The target is tRNA dimethylallyltransferase from Chloroflexota.

Target sequence: MPLLTAIVGPTAVGKTALAIKLAQQLGGEIVSADSRQIYRHMDIGTAKPTAEEQAAARHHLLDLRDPDEEFSLATFQTLATAALEDILARGRMPLLVGGTGQYLAAMLEGWQIPRVAPQPALRAALEQEAATLGVATLHARLAEHDPTAAAQIGPHNLRRIVRALEVYLITGEPISAQQTRRPPPYRIRTIWLTRPREELYARADARVDAMLAAGLVAEVANLVAQGYHWHLPAMSSLGYIQFRPYLEGTSSLAACRERLIFDTHRFIRRQIAWFRRLPHVEVWTP

Starting minibinder: MTLEEAKEYVKYLKSDEFKEKFDKAGPDDLEYAFDTVGHLFQVYEESRSGEDEEEDEAFEFLVDLYFRDIDKYLKLKGYPPKPRRR

This is the structural model for those sequences.
């Protein structure tokens, strides 16, 4: 089996610099595992690798979507797998690098449940159809679109029938096709880059100030001016949503900065919760 | 899903009712449960409440639930568990 090296670590730990060094030493290319860096125009607040960093080592899975476009875990797994196979086919070393725990777990641990958010109105409509016409009628409807799921789901299991139809109606793909995806067969080496918590927080605080100095507020304002609304997942994310009160005139920039620092520390703790559960990690210190 | 709805669901996931259903779960029930937990992660990752300790504990519980029970799901689907490093 080919080797896949993963470099995981929280924001501000220095994993990009390590990844570039290893890519240069090993003849490697970087596949980004970051749910925020996939968005175009969101560069400063996501700490996206700079043009200089990208020139130093090839990065995959940056700038894949506009901020108003859908991007799922299932889509990430498909694109990341294709990038890993392309790197291997060219005889280079793939490096999976990031901090998004769910993305990393999906690629390193295998099976991942598709992320289709519950659709209350659609579920209520499907449940009403079953109440009016019978659960068997809804099961037959599933069989038309996803016969594999219909064969595996009991004809009276309303909850499962509704979920399978919901996935199909939202994505256009049968739930059975999504659930049969398998992780790539790799020998996996996982490097967890760590720092003491207080050092991480100090580095994260300094990064917030560096982002502000680099024009983060202007970047957020430009996204709003382009029509990207705060309800979008990209715009409601860390580094962006914190400046809404400032741009709307309800809070000072200093208050938004303090909120971003607080939220970044929380984000770090949640990233570390994921890494603590990854099997067979090699802990590295800078 | 709102953070308050997610907190109520975490209470359910910790309950004896859920544990009994999960211990008896077939592949279809497990797929539904893992899909639901996936959405809960998103809610907690985006949370802005002032109760960081409670939210951090709930988040760690969800991560533990995900890793603890993934091997059960893979076995039911016929996949071998991943080898552990020696």
């Amino acid at each position: 089996m080919p080797l896949l090296t993963a470099i995981v670590g929280p924001t501000a730990v220095g994993k990009t610099a390590l990844a570039i060094k290893l890519a240069q030493q090993l003849g490697g290319e970087i596949v980004s595992a970051d749910s925020r860096q996939i968005y175009r125009h969101m560069d400063i607040g996501t700490a996206k690798p700079t043009a200089e960093e990208q020139a130093a080592a090839r990065h995959h899975l940056l700038d894949l979507r506009d901020p108003d476009e859908e991007f799922s875990l299932a889509t990430f797994q498909t694109l990341a797998t294709a990038a890993l196979e392309d790197i291997l086919a060219r005889g280079r070393m793939p490096l999976l690098v990031g901090g998004t725990g769910q993305y990393l777990a999906a690629m390193l641990e295998g099976w991942q449940i598709p992320r289709v958010a519950p659709q209350p109105a659609l579920r209520a409509a499907l449940e009403q159809e079953a109440a009016t016409l019978g659960v068997a009628t809804l099961h037959a409807r599933l069989a038309e679109h996803d016969p594999t799921a219909a064969a595996q789901i009991g004809p009276h299991n309303l909850r499962r029938i509704v979920r399978a139809l919901e996935v199909y109606l939202i994505t256009g793909e049968p739930i059975s096709a999504q659930q049969t995806r398998r992780p790539p067969p790799y020998r996996i080496r996982t490097i967890w880059l760590t720092r003491p918590r207080e050092e991480l927080y100090a580095r994260a605080d300094a990064r917030v100030d560096a982002m502000l100095a680099a024009g983060l507020v202007a970047e957020v304002a430009n996204l709003v001016a382009q029509g990207y609304h705060w309800h979008l997942p990209a715009m409601s994310s860390l580094g962006y949503i914190q400046f809404r009160p400032y741009l709307e005139g309800t809070s000072s920039l200093a208050a938004c900065r303090e909120r971003l620092i607080f939220d970044t520390h929380r984000f770090i703790r949640r990233q570390i919760a994921w890494f603590r559960r990854l099997p067979h990690v090699e802990v590295w210190t800078p | 899903m709102t953070l308050e709805e997610a907190k109520e669901y975490v209470k359910y996931l910790k309950s004896d009712e859920f544990k009994e259903k999960f211990d008896k779960a077939g592949p279809d029930d497990l797929e539904y449960a893992f899909d639901t937990v996936g959405h809960l992660f998103q809610v907690y990752e985006e949370s802005r409440s002032g109760e960081d300790e409670e939210e951090d504990e709930a988040f760690e519980f969800l991560v533990d639930l995900y890793f603890r029970d993934i091997d059960k799901y893979l076995k039911l689907k016929g996949y071998p568990p991943k080898p552990r490093r020696r």

All structures and binding effects here are computed predictions, not measurements.

## Positions 35 and 66

The binder's Asp35 forms a salt bridge with target Arg163, and its Tyr66 rests on target Trp274. Is D35N+Y66F harmful or helpful? Neither, apparently: predicted binding is about the same, and the starting design remains the incumbent.

Neutral Asn35 gives up the bridge, while Phe66 keeps Trp274 and adds target Ala105. The charge and hydroxyl may be dispensable, or the changes may offset each other.

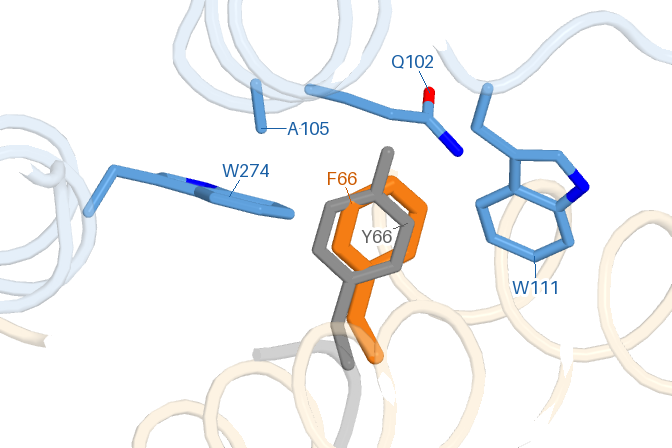
Y66F near target Ala105 and Trp274, with the old binder overlaid on the new pose (old side chain gray, new orange, target blue). Each close-up shows one of several predicted models, with close polar atoms joined by dashes; the text follows the consensus of the predictions, so the two can differ.

## Position 82

Binder Lys82 lies against target Glu109. How does K82Y look for binding? Poor; predicted binding deteriorates.

The mutant cannot be placed reliably, so we can only infer that a positive side chain suits this acidic neighbor better than a neutral ring.

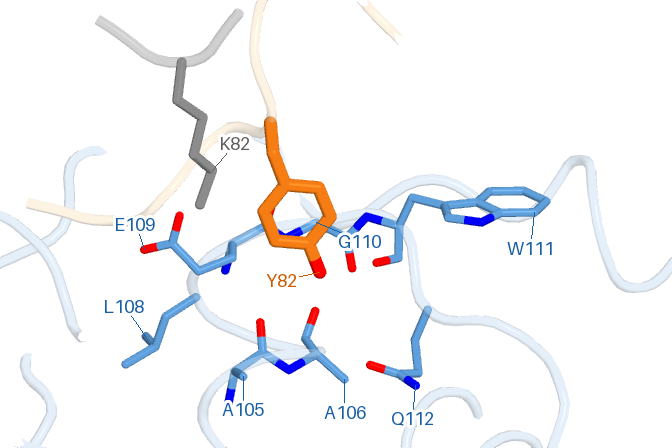
K82Y overlaid on the earlier pose, near target Leu108 and Glu109.

## Positions 28 and 55

Consider D28Y+E55Q, where binder Asp28 pairs with target Arg160 and binder Glu55 with target Arg270. Does it raise, lower, or preserve binding? Lowers it, by prediction.

No dependable pose emerges. Removing acids that face arginines is a plausible cost, though neither change can be blamed individually.

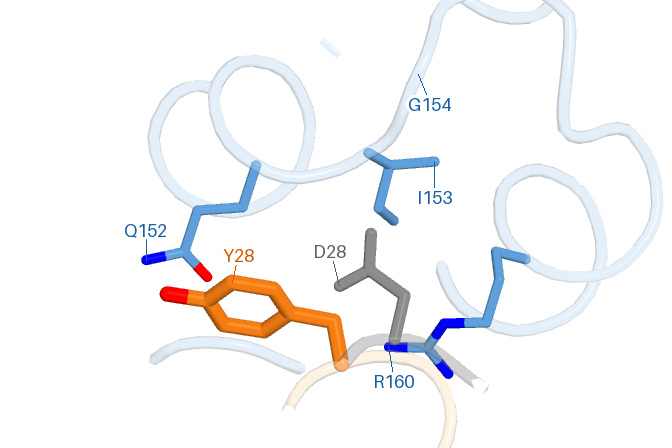
D28Y overlaid on the earlier pose, near target Gln152 and Arg160.

## Positions 63 and 66

Binder Val63 nestles against target Ala273, Trp274 and Arg277, and Tyr66, along the same binder helix, shares that tryptophan. Is V63D+Y66N harmful or helpful? Very harmful, the prediction says.

The bound arrangement is uncertain. Small polar groups are costly to bury and probably make a poor cover for the tryptophan ring.

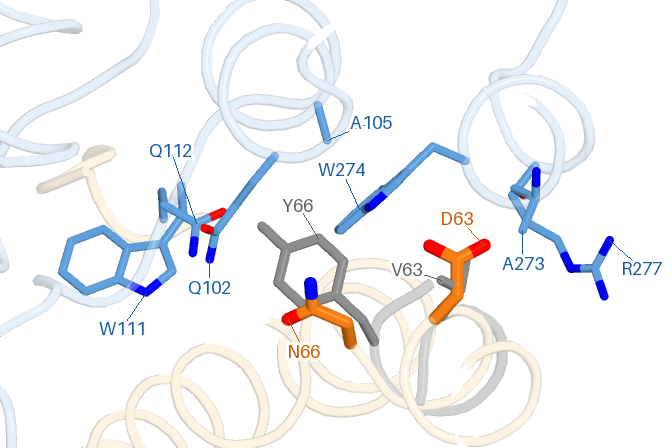
V63D+Y66N overlaid on the earlier pose, beside target Ala273, Trp274 and Arg277.

## Position 74

Leu74, in the binder's fourth helix, touches target Trp111. How does L74D look for binding? Very promising: predicted binding improves greatly, and this mutant becomes the incumbent.

The pose shifts, and Asp74 forms a salt bridge with target Arg181, which binder Tyr73 now also touches. Binder Phe34 picks up Trp111. The new pairing and packing seem to outweigh repulsion between Asp74 and nearby target Glu109.

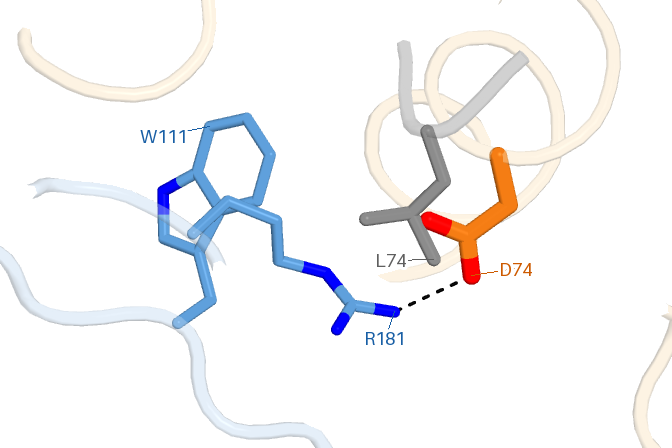
L74D with target Trp111 and Arg181.

## Position 41

Consider F41L, in the binder's third helix, where Phe41 contacts target Gln102, Ile113 and Trp274. Does it raise, lower, or preserve binding? Lowers it sharply, as computed, so Phe41 stays.

There is no trustworthy pose to inspect. With these particular neighbors, the smaller leucine may fail to span the surface the ring covers.

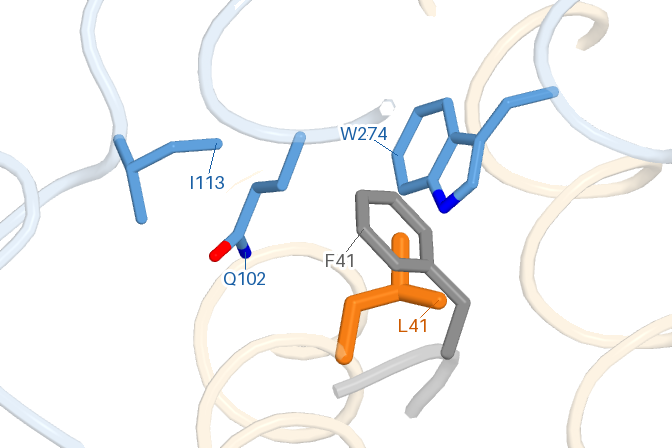
F41L with target Gln102, Ile113 and Trp274.

## Positions 34 and 79

Binder Phe34 leans on target Trp111, and binder Tyr79 on target Pro183. Is F34W+Y79T harmful or helpful? Harmful to modelled binding, apparently.

Trp34 keeps its partner, but Thr79 finds no lasting contact. Further along the binder's tail, Pro83 loses a backbone hydrogen bond to target His280, and Arg85 leaves target Val283. A loosened tail may explain the decline, though the bulkier Trp34 could contribute.

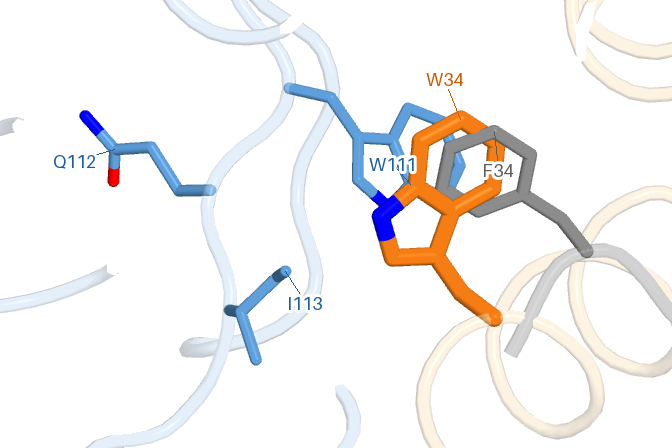
F34W with target Trp111, Gln112 and Ile113.

## Positions 48 and 69

Arg48, in a binder loop, only grazes a target patch that includes Leu238, Arg259 and Arg266; binder Asp69 has no regular partner. How does R48Y+D69I look for binding? Promising: computed binding improves, and both changes join L74D in the incumbent.

Tyr48 settles against target Leu238 and Asp263, and Ile69 against target Trp111. Salt bridges also appear from binder Asp29 to target Arg159 and from binder Asp56 to target Arg266. Trading poorly engaged charges for side chains that pack probably helps, but the credit cannot be divided.

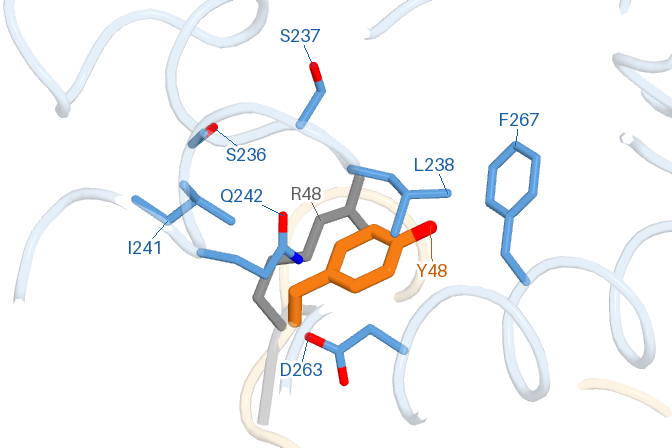
R48Y with target Leu238, Ile241 and Asp263.

## Positions 39 and 82

Consider H39Q+K82V. Binder His39 lies along a target loop, hydrogen bonding to the backbone of its Pro114 and Val116. Binder Lys82 now pairs with target Glu109 and touches target Pro279. Does the mutant raise, lower, or preserve binding? Lowers it, in the prediction.

Gln39 exchanges those backbone bonds for a hydrogen bond to target Arg123. Val82 keeps Pro279 but cannot form a salt bridge. Either loss could matter.

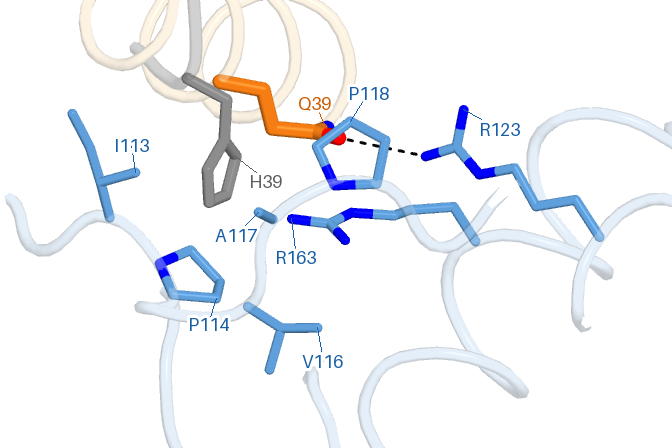
H39Q with target Pro114, Val116, Pro118 and Arg123.

## Positions 34 and 70

Binder Phe34 touches target Trp111 and Ile113, while binder Ile70 touches target Glu109 and Trp111. Is F34L+I70M harmful or helpful? Neither, it seems: expected binding holds about level, and the incumbent stands.

Leu34 and Met70 keep the same partners, suggesting that this patch accepts more than one hydrophobic shape.

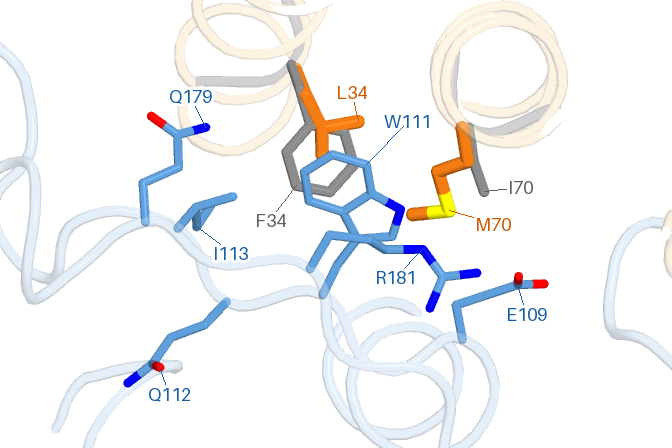
F34L+I70M with target Glu109, Trp111 and Ile113.

## Positions 39 and 50

Binder His39 holds the target loop from Ile113 to Pro118, whereas binder Gly50 merely brushes the target helix around Asp263. How does H39G+G50S look for binding? Unremarkable, with predicted binding essentially unchanged; neither change is kept.

Gly39 hardly reaches the loop, and Ser50 makes no consistent contact. However, binder Met1 now meets target Pro118, and binder Glu45 pairs with target Arg115, perhaps compensating for the missing histidine.

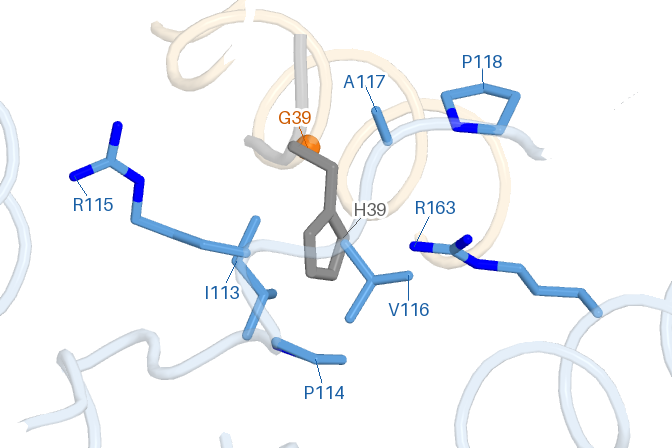
H39G beside the target loop from Ile113 to Pro118.

## Position 59

Consider F59Q, which replaces a binder ring lying against target Arg270 and Trp274. Does it raise, lower, or preserve binding? Lowers it, as modelled.

Gln59 only skims Arg270, and binder Tyr44 loses its backbone hydrogen bond to that arginine. A flexible amide probably cannot supply the broad nonpolar face this site favors.

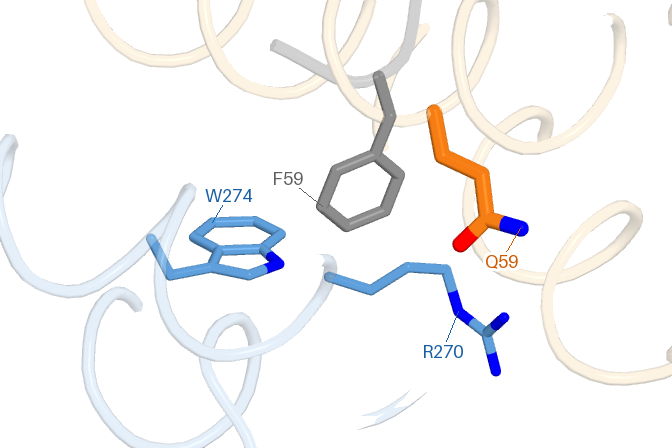
F59Q with target Arg270 and Trp274.

## Position 82 again

Binder Lys82 bridges to target Glu109 and rests on target Pro279, though it sits near the like charge of target Arg181. Is K82Q harmful or helpful? Harmful, according to the prediction.

Gln82 retains Pro279 but loses the bridge, and binder Glu31 also parts from target Arg160. Every mutant that neutralizes position 82 fares worse, which suggests that its positive charge matters.

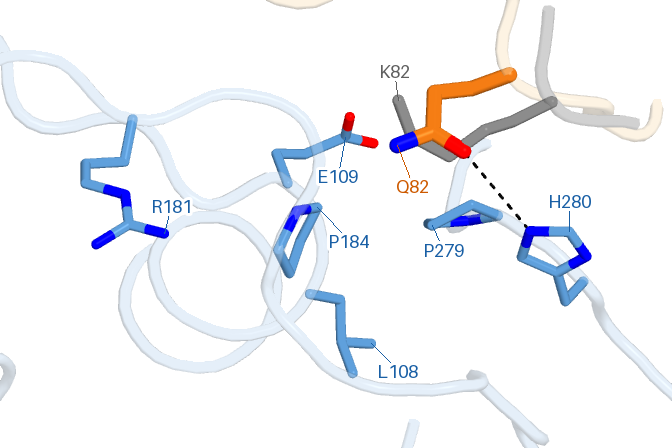
K82Q with target Glu109, Arg181 and Pro279.

## Positions 41 and 51

In the incumbent, binder Phe41 packs only against target Trp274, and binder Glu51 makes a backbone hydrogen bond to target Arg266. How does F41L+E51D look for binding? Promising: predicted binding improves, and both changes are kept.

Leu41 still touches Trp274, while Asp51 has no stable partner. Binder Gln42 gains a hydrogen bond to target Gln102, and binder Glu45 gains one to Trp274. The smaller leucine may let these neighbors approach. Yet F41L alone does badly in the earlier incumbent, so its effect seems to depend on E51D, on R48Y+D69I, or on both.

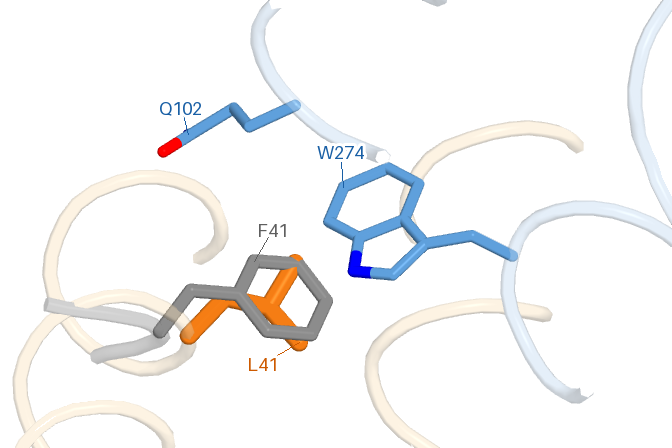
F41L with target Gln102 and Trp274.

## What does this target want?

The best design carries F41L+R48Y+E51D+D69I+L74D and is predicted to bind far better than the start.

Final sequence: MTLEEAKEYVKYLKSDEFKEKFDKAGPDDLEYAFDTVGHLLQVYEESYSGDDEEEDEAFEFLVDLYFRIIDKYDKLKGYPPKPRRR

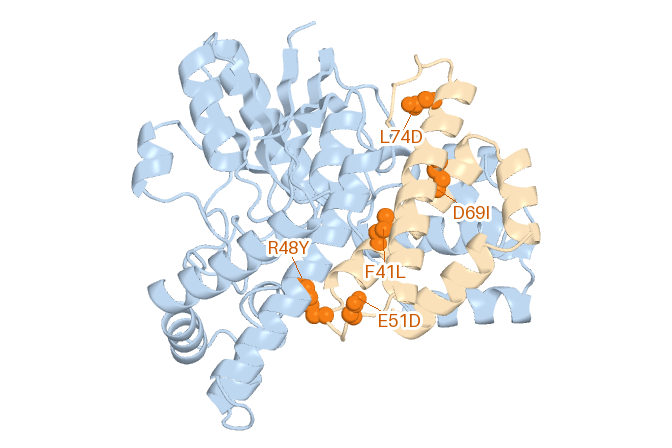
The final complex, with the target pale blue, the binder pale orange and side chains that differ from the start as orange spheres.

The predictions favor hydrophobic cover for two target tryptophans. Binder Leu41, Phe59, Val63, Tyr66 and Phe67 surround Trp274, while binder Phe34, Ile70 and Tyr73 meet Trp111, with some freedom of shape at 34 and 70. Tyr48 and Ile69 are favored as a pair over the original charged residues.

Around these patches, they favor binder acids facing target arginines: Asp28 with Arg160, Glu55 with Arg270 and, most clearly, Asp74 with Arg181. In the binder's tail, they favor a positive Lys82 beside target Glu109, and probably a ring at 79 against target Pro183.

They argue against polar replacements in the cluster on Trp274, neutralizing position 82, or removing the acids at 28 and 55 together. At position 41, the preferred hydrophobic size appears to depend on the rest of the binder.